Our starting design was a nanobody, and the modelling could not settle on how it sat against its target, an HTH araC/xylS-type domain-containing protein from Streptomyces. Every structure and binding outcome here was computed, as a prediction of interface quality that no experiment has checked.

The target's sequence: MTEHPQPASRSRQGVIEAIRWTEDHLDQKFNVEDLAIRAHVSRKTFQRHFHAVTGSAPLEWLIARRIDLAKHLLETTNLPIRAVARRSGFHGESLFRYHWRRLMGGTPSAWRTHRSKDQQSA

The starting nanobody's sequence: QVQLVESGGGSVQAGGSLRLSCAASGRTFSLAHMAWFRQAPGKERENVAVIITSSGSTYYAESVKGRFTISRDNAKNTVYLQMNSLKPEDTAVYYCAATTLNPPDNELPEFYLYWGQGTQVTVSS

Folding the sequences together gives this model.
């Protein structure tokens, strides 16, 4: 029974299911340890399988996904930046602005303003 | 957060052609791979073709190489599967799938986070 390398296959499936859960719950407070628990694996095992699946470290991946949610909120609401940060799963506005600048460049406010001009000028 | 809607399925005689379409909507900005899968009755779902959104690179199952072509219209976020020289063994439900993941094994269905409802393709002798 080559069959079914049960521990490895189940560990990878658990990680995939944790990723699927994350896509629907980005606005909630949780960390990488919580995801490992959802996947029913140790943190070390989670990180190994997560990298195999995504090509990224879990924390960096989570940050990028939350920035994507923030982009959506900036485009579809008039929420102040502090509220966008909170609803995107960031603990504070400063950390949100740090990761935004690193991943997107500039500021969230400037990006929102530029997007509004582009939409109106179409 | 992404919806996929397939169209273009139907019945055709062996040797014929069909073109499937998959329209993606919602937060499509971060999609990394889009793919077609198929599932015949009593069989496991299998990959047919994959397109990598950033490079346009494509991959095909051996059973369809030279007959099927995957392509993408970036402006419409629509993926196509052109199926030529169809055979009865191509009969299956065809699913559009997409993922924000960038896995090395992009042919495996467990890496795809979003799926369409499927469209039936029937090839008769």
């Amino acid at each position: 029974m080559t069959e079914h390398p049960q521990p490895a296959s189940r560990s990878r499936q658990g990680v995939i299911e944790a990723i699927r859960w994350t896509e629907d719950h980005l606005d909630q407070k949780f960390n990488v340890e919580d995801l490992a628990i959802r996947a029913h694996v140790s943190r070390k095992t989670f990180q190994r399988h997560f990298h195999a699946v995504t090509g990224s470290a879990p924390l960096e991946w989570l940050i990028a996904r939350r920035i994507d949610l923030a982009k959506h909120l900036l485009e579809t609401t008039n929420l102040p930046i502090r509220a966008v940060a909170r609803r995107s799963g960031f603990h504070g506005e400063s950390l949100f602005r740090y990761h935004w600048r690193r991943l997107m460049g500039g500021t969230p406010s400037a990006w929102r303003t530029h997007r509004s001009k582009d939409q109106q000028s179409a | 957060q992404v919806q996929l809607v397939e169209s273009g399925g139907g019945s055709v005689q062996a040797g014929g052609s069909l073109r499937l379409s998959c329209a993606a909507s919602g937060r499509t900005f971060s999609l990394a791979h889009m793919a077609w899968f198929r599932q015949a009755p009593g069989k496991e779902r299998e990959n047919v073709a994959v397109i990598i959104t950033s490079s346009g690179s494509t991959y095909y199952a051996e059973s369809v190489k030279g007959r099927f072509t995957i392509s993408r219209d970036n402006a419409k976020n629509t993926v196509y599967l052109q199926m030529n020289s169809l055979k009865p063994e191509d009969t299956a439900v065809y699913y559009c799938a997409a993922t924000t993941l960038n896995p090395p094994d992009n042919e495996l269905p467990e890496f795809y986070l979003y799926w369409g409802q499927g469209t039936q393709v029937t090839v008769s002798s």

Residues are numbered sequentially along each chain, without an antibody numbering scheme. Each round mutated the best binder so far, which we'll call the working design, and was judged against it.

## Round 1: N102G

We began in the binder's CDR3, where N102G removed a small polar side chain with no known partner. The mutation was predicted to diminish binding, and we kept the starting design. Neither version had a reliable placement, so contacts could not tell us why.

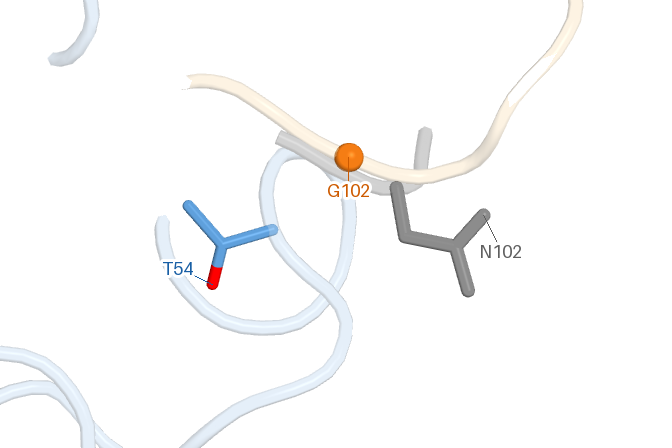
N102G near target T54, with the old side chain in gray, the new one in orange and the target's residues in blue. Throughout, dashed lines are the polar contacts of just the one model drawn; the text goes by what most predictions agree on, which may be fewer bonds.

## Round 2: T99Q

Near the start of CDR3, T99Q exchanged a short, branched threonine, its contacts unknown, for a longer amide. Predicted binding diminished, and T99 stayed. The nanobody still had no dependable position from which to read a cause.

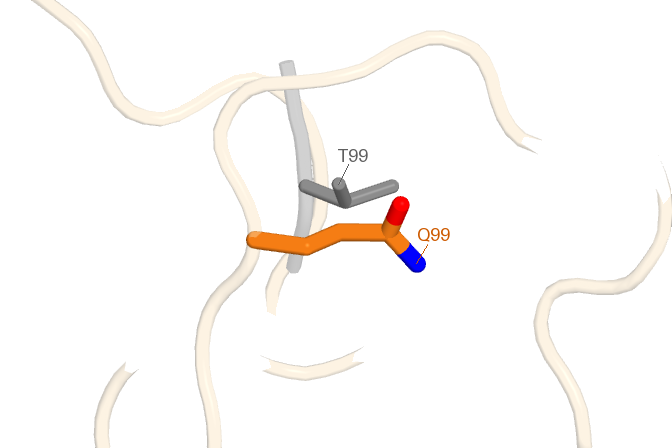
T99Q, with no target residue close enough to draw.

## Round 3: Y112N

Toward the other end of CDR3, Y112N traded an aromatic ring, again without an assigned partner, for a small amide. This was predicted to diminish binding and was dropped. Perhaps the ring supported the loop, though the models were too uncertain to say.

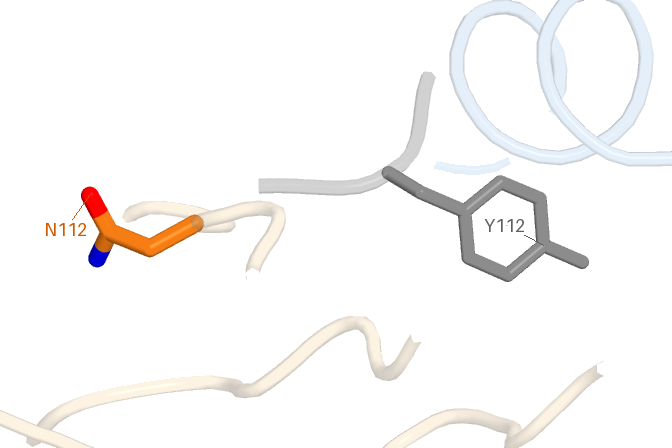
Y112N, with the old binder laid onto the new pose and no target residue near enough to show.

## Round 4: Y114L

Two positions along, Y114L replaced another tyrosine of unknown contacts with a nonpolar leucine. The prediction was for diminished binding, so Y114 remained. With the complex unresolved, we had no structural explanation.

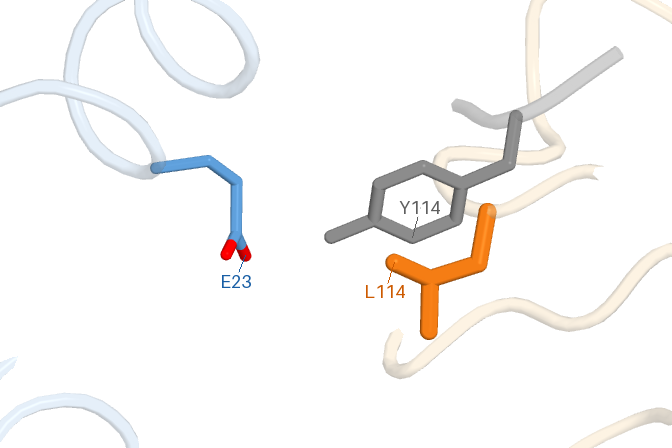
Y114L beside target E23.

## Round 5: Y112W

We came back to binder Y112, still without a defined partner, and Y112W enlarged its ring. Predicted binding was about the same, and the working design stood. The placement stayed uncertain, but together with Y112N this suggested that aromatic bulk was useful here.

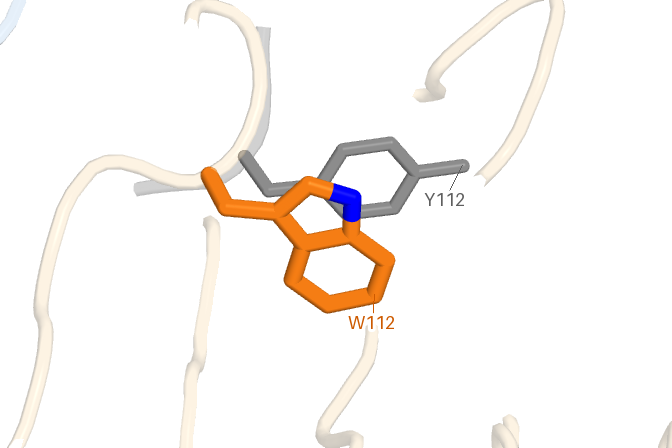
Y112W, with no target residue within drawing distance.

## Round 6: R27Y/T100Q/N102L/P104V

R27Y/T100Q/N102L/P104V put a ring into CDR1 and altered three CDR3 residues, including a rigid proline. None of the old residues had established contacts. The set was predicted to diminish binding and was discarded. No trustworthy arrangement emerged, and we could blame no single mutation.

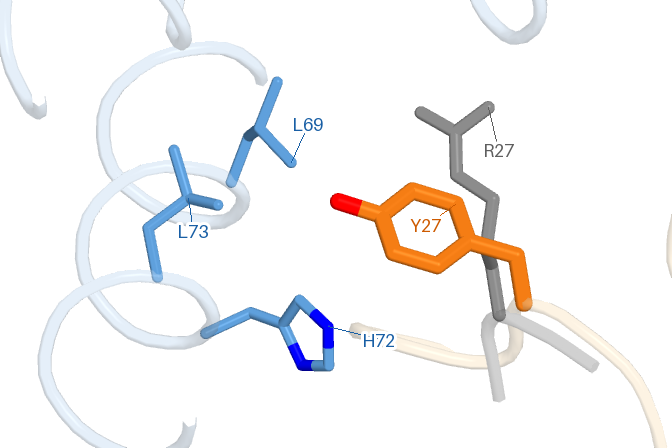
R27Y near target L69, H72 and L73, with the old binder laid onto the new pose.

## Round 7: N106T

In the middle of CDR3, where partners were likewise unknown, N106T swapped one small polar residue for another. It left predicted binding essentially unchanged and was not adopted. How the nanobody docked remained an open question.

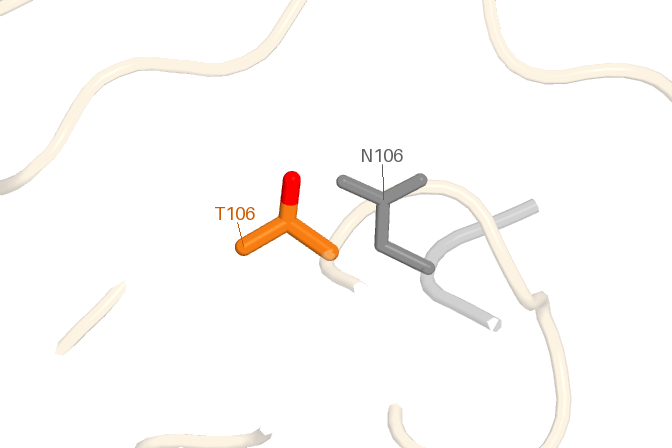
N106T, with no target residue close enough to appear.

## Round 8: R27T/F29V/S30P/L113Q

R27T/F29V/S30P/L113Q shrank two CDR1 side chains, added a proline beside them and made a CDR3 leucine polar. We could not say what the originals touched. Together the mutations diminished predicted binding, and none was kept. The binder again failed to settle, leaving the cause unclear.

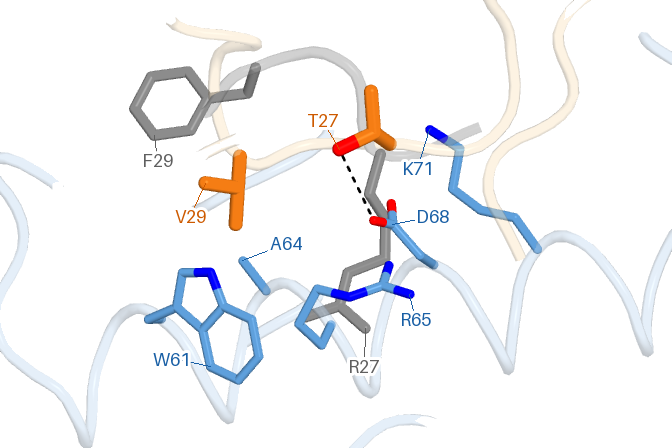
F29V and R27T near target W61, A64, R65, D68 and K71, with the old binder laid onto the new pose.

## Round 9: F29Y/S30G/S55D/F111Y

F29Y/S30G/S55D/F111Y added a hydroxyl to a phenylalanine in each of CDR1 and CDR3, removed a CDR1 side chain and put an acid into CDR2. The old residues had no identifiable partners. This combination was predicted to boost binding greatly, and it became the working design.

Now we had an interface to read. Binder Y29 lay against target D68, K71, H72, E75 and W111, all in helices. It hydrogen-bonded to target E75 and R115, and through its backbone to R65. Binder Y111 rested on target R12, I16 and V53, with a hydrogen bond to R12. Binder G30 only grazed target R65 and D68, and binder D55 made no lasting contact.

Tyrosine offers both a flat packing surface and a polar tip, which plausibly suited these partly charged patches. Since the mutations arrived together, though, none could take the credit alone.

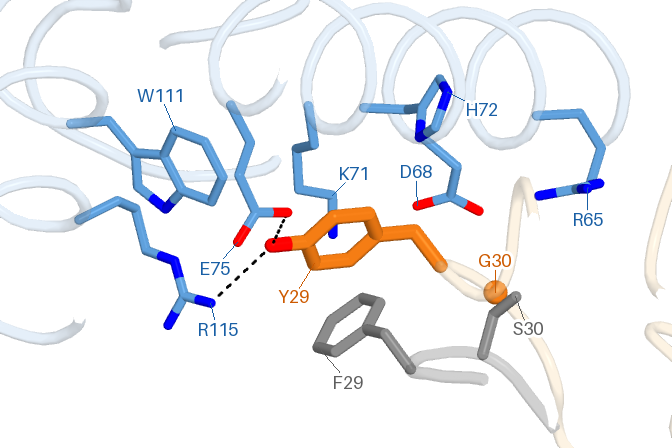
F29Y and S30G among target R65, D68, K71, H72, E75, W111 and R115.

## Round 10: N102G

N102G was tried on this new background, where binder N102 made a backbone-to-backbone hydrogen bond with target V53. Predicted binding diminished sharply, and we kept N102. The variant no longer had a credible position on the target. Glycine can make the same backbone bond, so the likelier problem was that its flexibility unsettled CDR3.

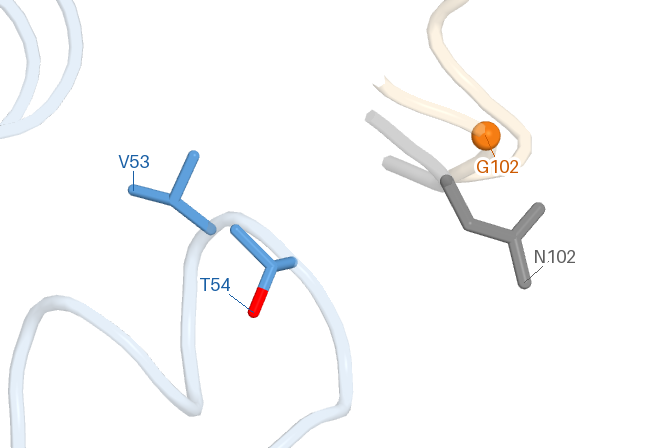
N102G next to target V53 and T54.

## Round 11: Y114F

Y114F took the hydroxyl off a CDR3 tyrosine that only brushed target E23. We saw no real change in predicted binding, and Y114 was retained. The phenylalanine had no consistent target contact, which suggested that the hydroxyl contributed little at this stage.

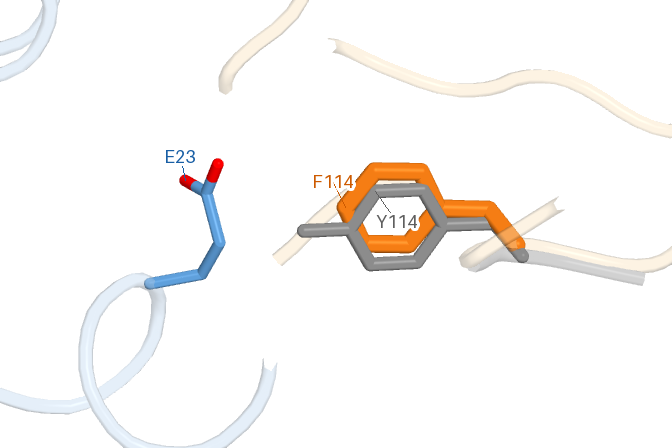
Y114F near target E23.

## Round 12: R27L

R27L removed a positive charge from CDR1. The arginine had leaned on target L69 and H72 and hydrogen-bonded to the backbone of target E23, while lying near the target's positively charged R65. The mutation was predicted to boost binding and was carried forward.

Leucine kept the packing on L69 and H72. Elsewhere, binder T100 gained packing on target E23, binder L101 reached target I16, and binder Y114 formed a hydrogen bond to E23. Relieving the repulsion probably let the loops seat more closely, outweighing the arginine's lost hydrogen bond.

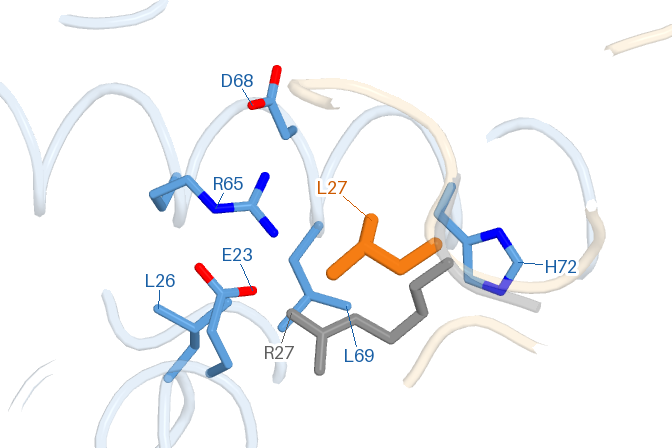
R27L with target E23, L26, R65, D68, L69 and H72.

## Round 13: L101T

In CDR3, L101T put a shorter, polar residue where leucine had nestled against target I16 and I19. Binding was predicted to diminish, so L101 stayed.

The threonine touched target I19, T54 and W61. Binder E110 took up packing on target I16, and the backbones of binder T100 and Y112 gained hydrogen bonds to target W61 and R20, respectively. However, binder N102 lost its backbone bond to target V53. That bond and leucine's hydrophobic fit were apparently worth more than the additions.

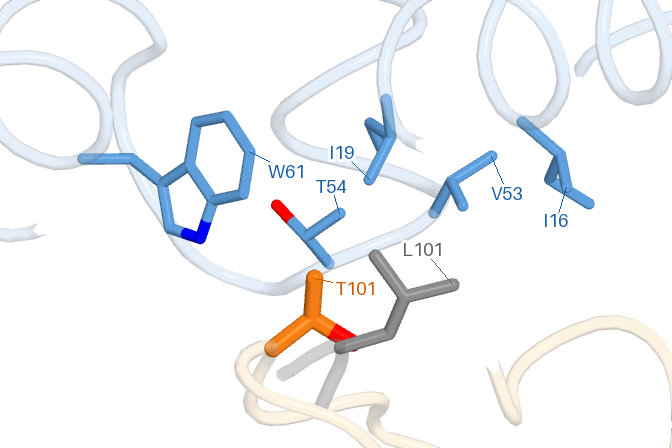
L101T among target I16, I19, V53, T54 and W61.

## Round 14: T100N

Next door, T100N replaced a threonine that both hydrogen-bonded to and packed against target E23. This diminished predicted binding and was set aside. Asparagine preserved the hydrogen bond, but its packing shifted to target R65. The bond alone seemed insufficient, and threonine's compact, branched shape may have fitted better.

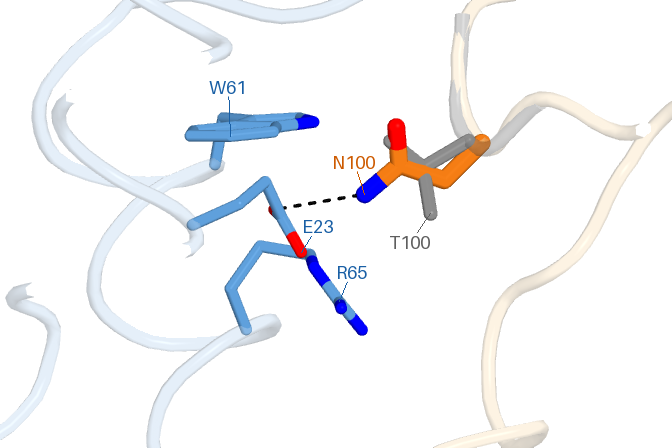
T100N with target E23, W61 and R65.

## Round 15: Y29Q

Back in CDR1, Y29Q substituted a flexible amide for the ring that covered target D68, K71, H72, E75 and W111. Predicted binding was greatly diminished, and Y29 kept its place.

Glutamine maintained the hydrogen bonds to target R65 and E75, yet packed only against D68 and H72. Binder L101 also lost touch with target I16. Because those hydrogen bonds survived, we could infer that much of tyrosine's value lay in its broad ring.

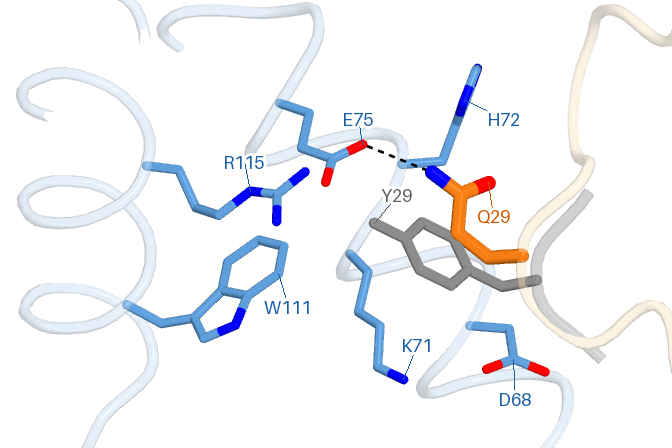
Y29Q among target D68, K71, H72, E75, W111 and R115.

## Round 16: N102G

N102G came up again, now with binder L27 in place and the backbone of N102 still paired with that of target V53. It was predicted to diminish binding severely and was rejected. This time the nanobody could be placed, but the hydrogen bond was gone and glycine scarcely reached V53. That fitted the idea that asparagine helped hold the loop in shape.

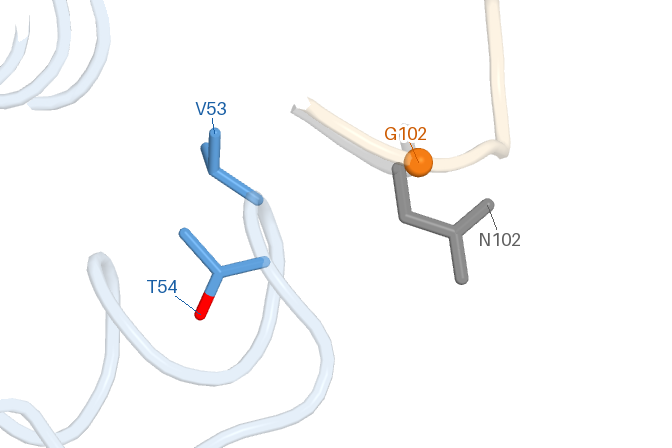
N102G beside target V53 and T54.

## Round 17: L27R/Y29F/G30S/N102A

L27R/Y29F/G30S/N102A restored the original CDR1 and trimmed a CDR3 asparagine to alanine. Binder L27 had rested on target L69 and H72, binder Y29 had covered the patch around target E75, binder G30 had skimmed target R65 and D68, and binder N102 had bonded to target V53.

Predicted binding diminished steeply, and the working design was left alone. The variant had no reliable docking position. We could not divide the blame, but the retained binder D55 and Y111 were evidently not enough to hold the modelled complex together.

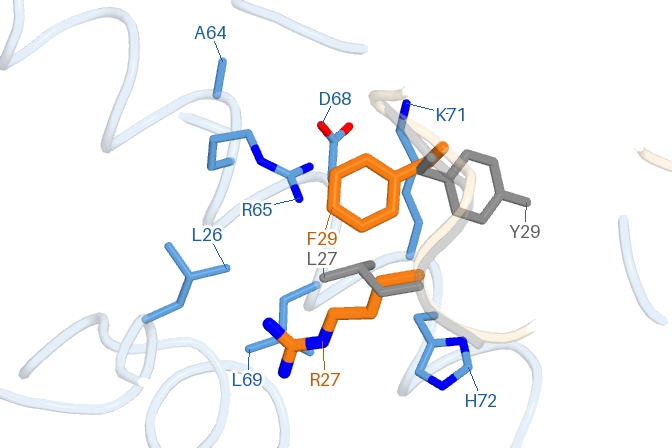
Y29F and L27R near target L26, A64, R65, D68, L69, K71 and H72, with the variant laid onto the earlier design's pose.

## Round 18: T100V

T100V exchanged a hydroxyl for a methyl group on the CDR3 threonine that lay against target E23 and hydrogen-bonded to it. The mutation was predicted to boost binding, and it entered the working design.

Valine gave up the hydrogen bond but packed against target W61 and R65 as well as E23, while binder L113 lost its packing on E23. Taken with T100N, this suggested a site that preferred a compact, branched, nonpolar residue. Even glutamate and arginine have carbon stems on which such a side chain can rest.

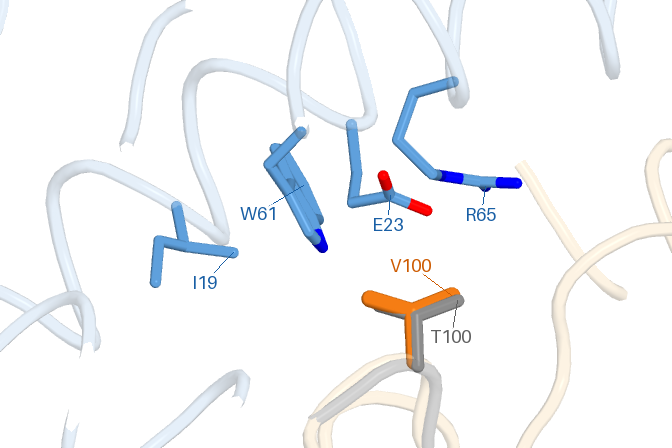
T100V among target I19, E23, W61 and R65.

## The final design and what the target wants

The best design overall carried R27L/F29Y/S30G/S55D/T100V/F111Y. It was predicted to bind far better than the start, and its interface was modelled with confidence.

Its sequence: QVQLVESGGGSVQAGGSLRLSCAASGLTYGLAHMAWFRQAPGKERENVAVIITSDGSTYYAESVKGRFTISRDNAKNTVYLQMNSLKPEDTAVYYCAATVLNPPDNELPEYYLYWGQGTQVTVSS

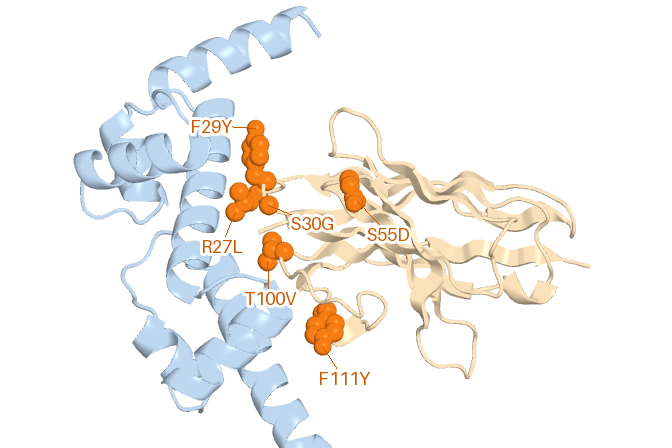
The whole final complex, with the target in pale blue, the binder in pale orange and side chains that differ from the start as orange spheres.

So what did the predictions favor on this mostly helical surface? In CDR1, they favored a nonpolar residue at 27, where leucine met target D68, L69 and H72. At 29 they favored a broad ring with a polar tip, with tyrosine reaching from target D68 to W111 and hydrogen-bonding to E75.

In CDR3, they favored a small, branched hydrophobe at 100, against target E23, W61 and R65, and a larger one at 101, against target I16, I19 and V53. At 102 they favored asparagine, resting on target T54 with its backbone bonded to V53. Binder Y111, L113 and Y114 completed the interface with packing and hydrogen bonds to target R12, R20 and E23, respectively, L113 bonding through its backbone. The separate worth of those last bonds was not established.

The predictions argued against a positive charge at binder position 27 near target R65, losing the rings at 29, 112 or 114, an amide at 100, a short polar residue at 101 and glycine at 102. On the whole, they favored close packing and a well-held CDR3 backbone over simply preserving side-chain hydrogen bonds.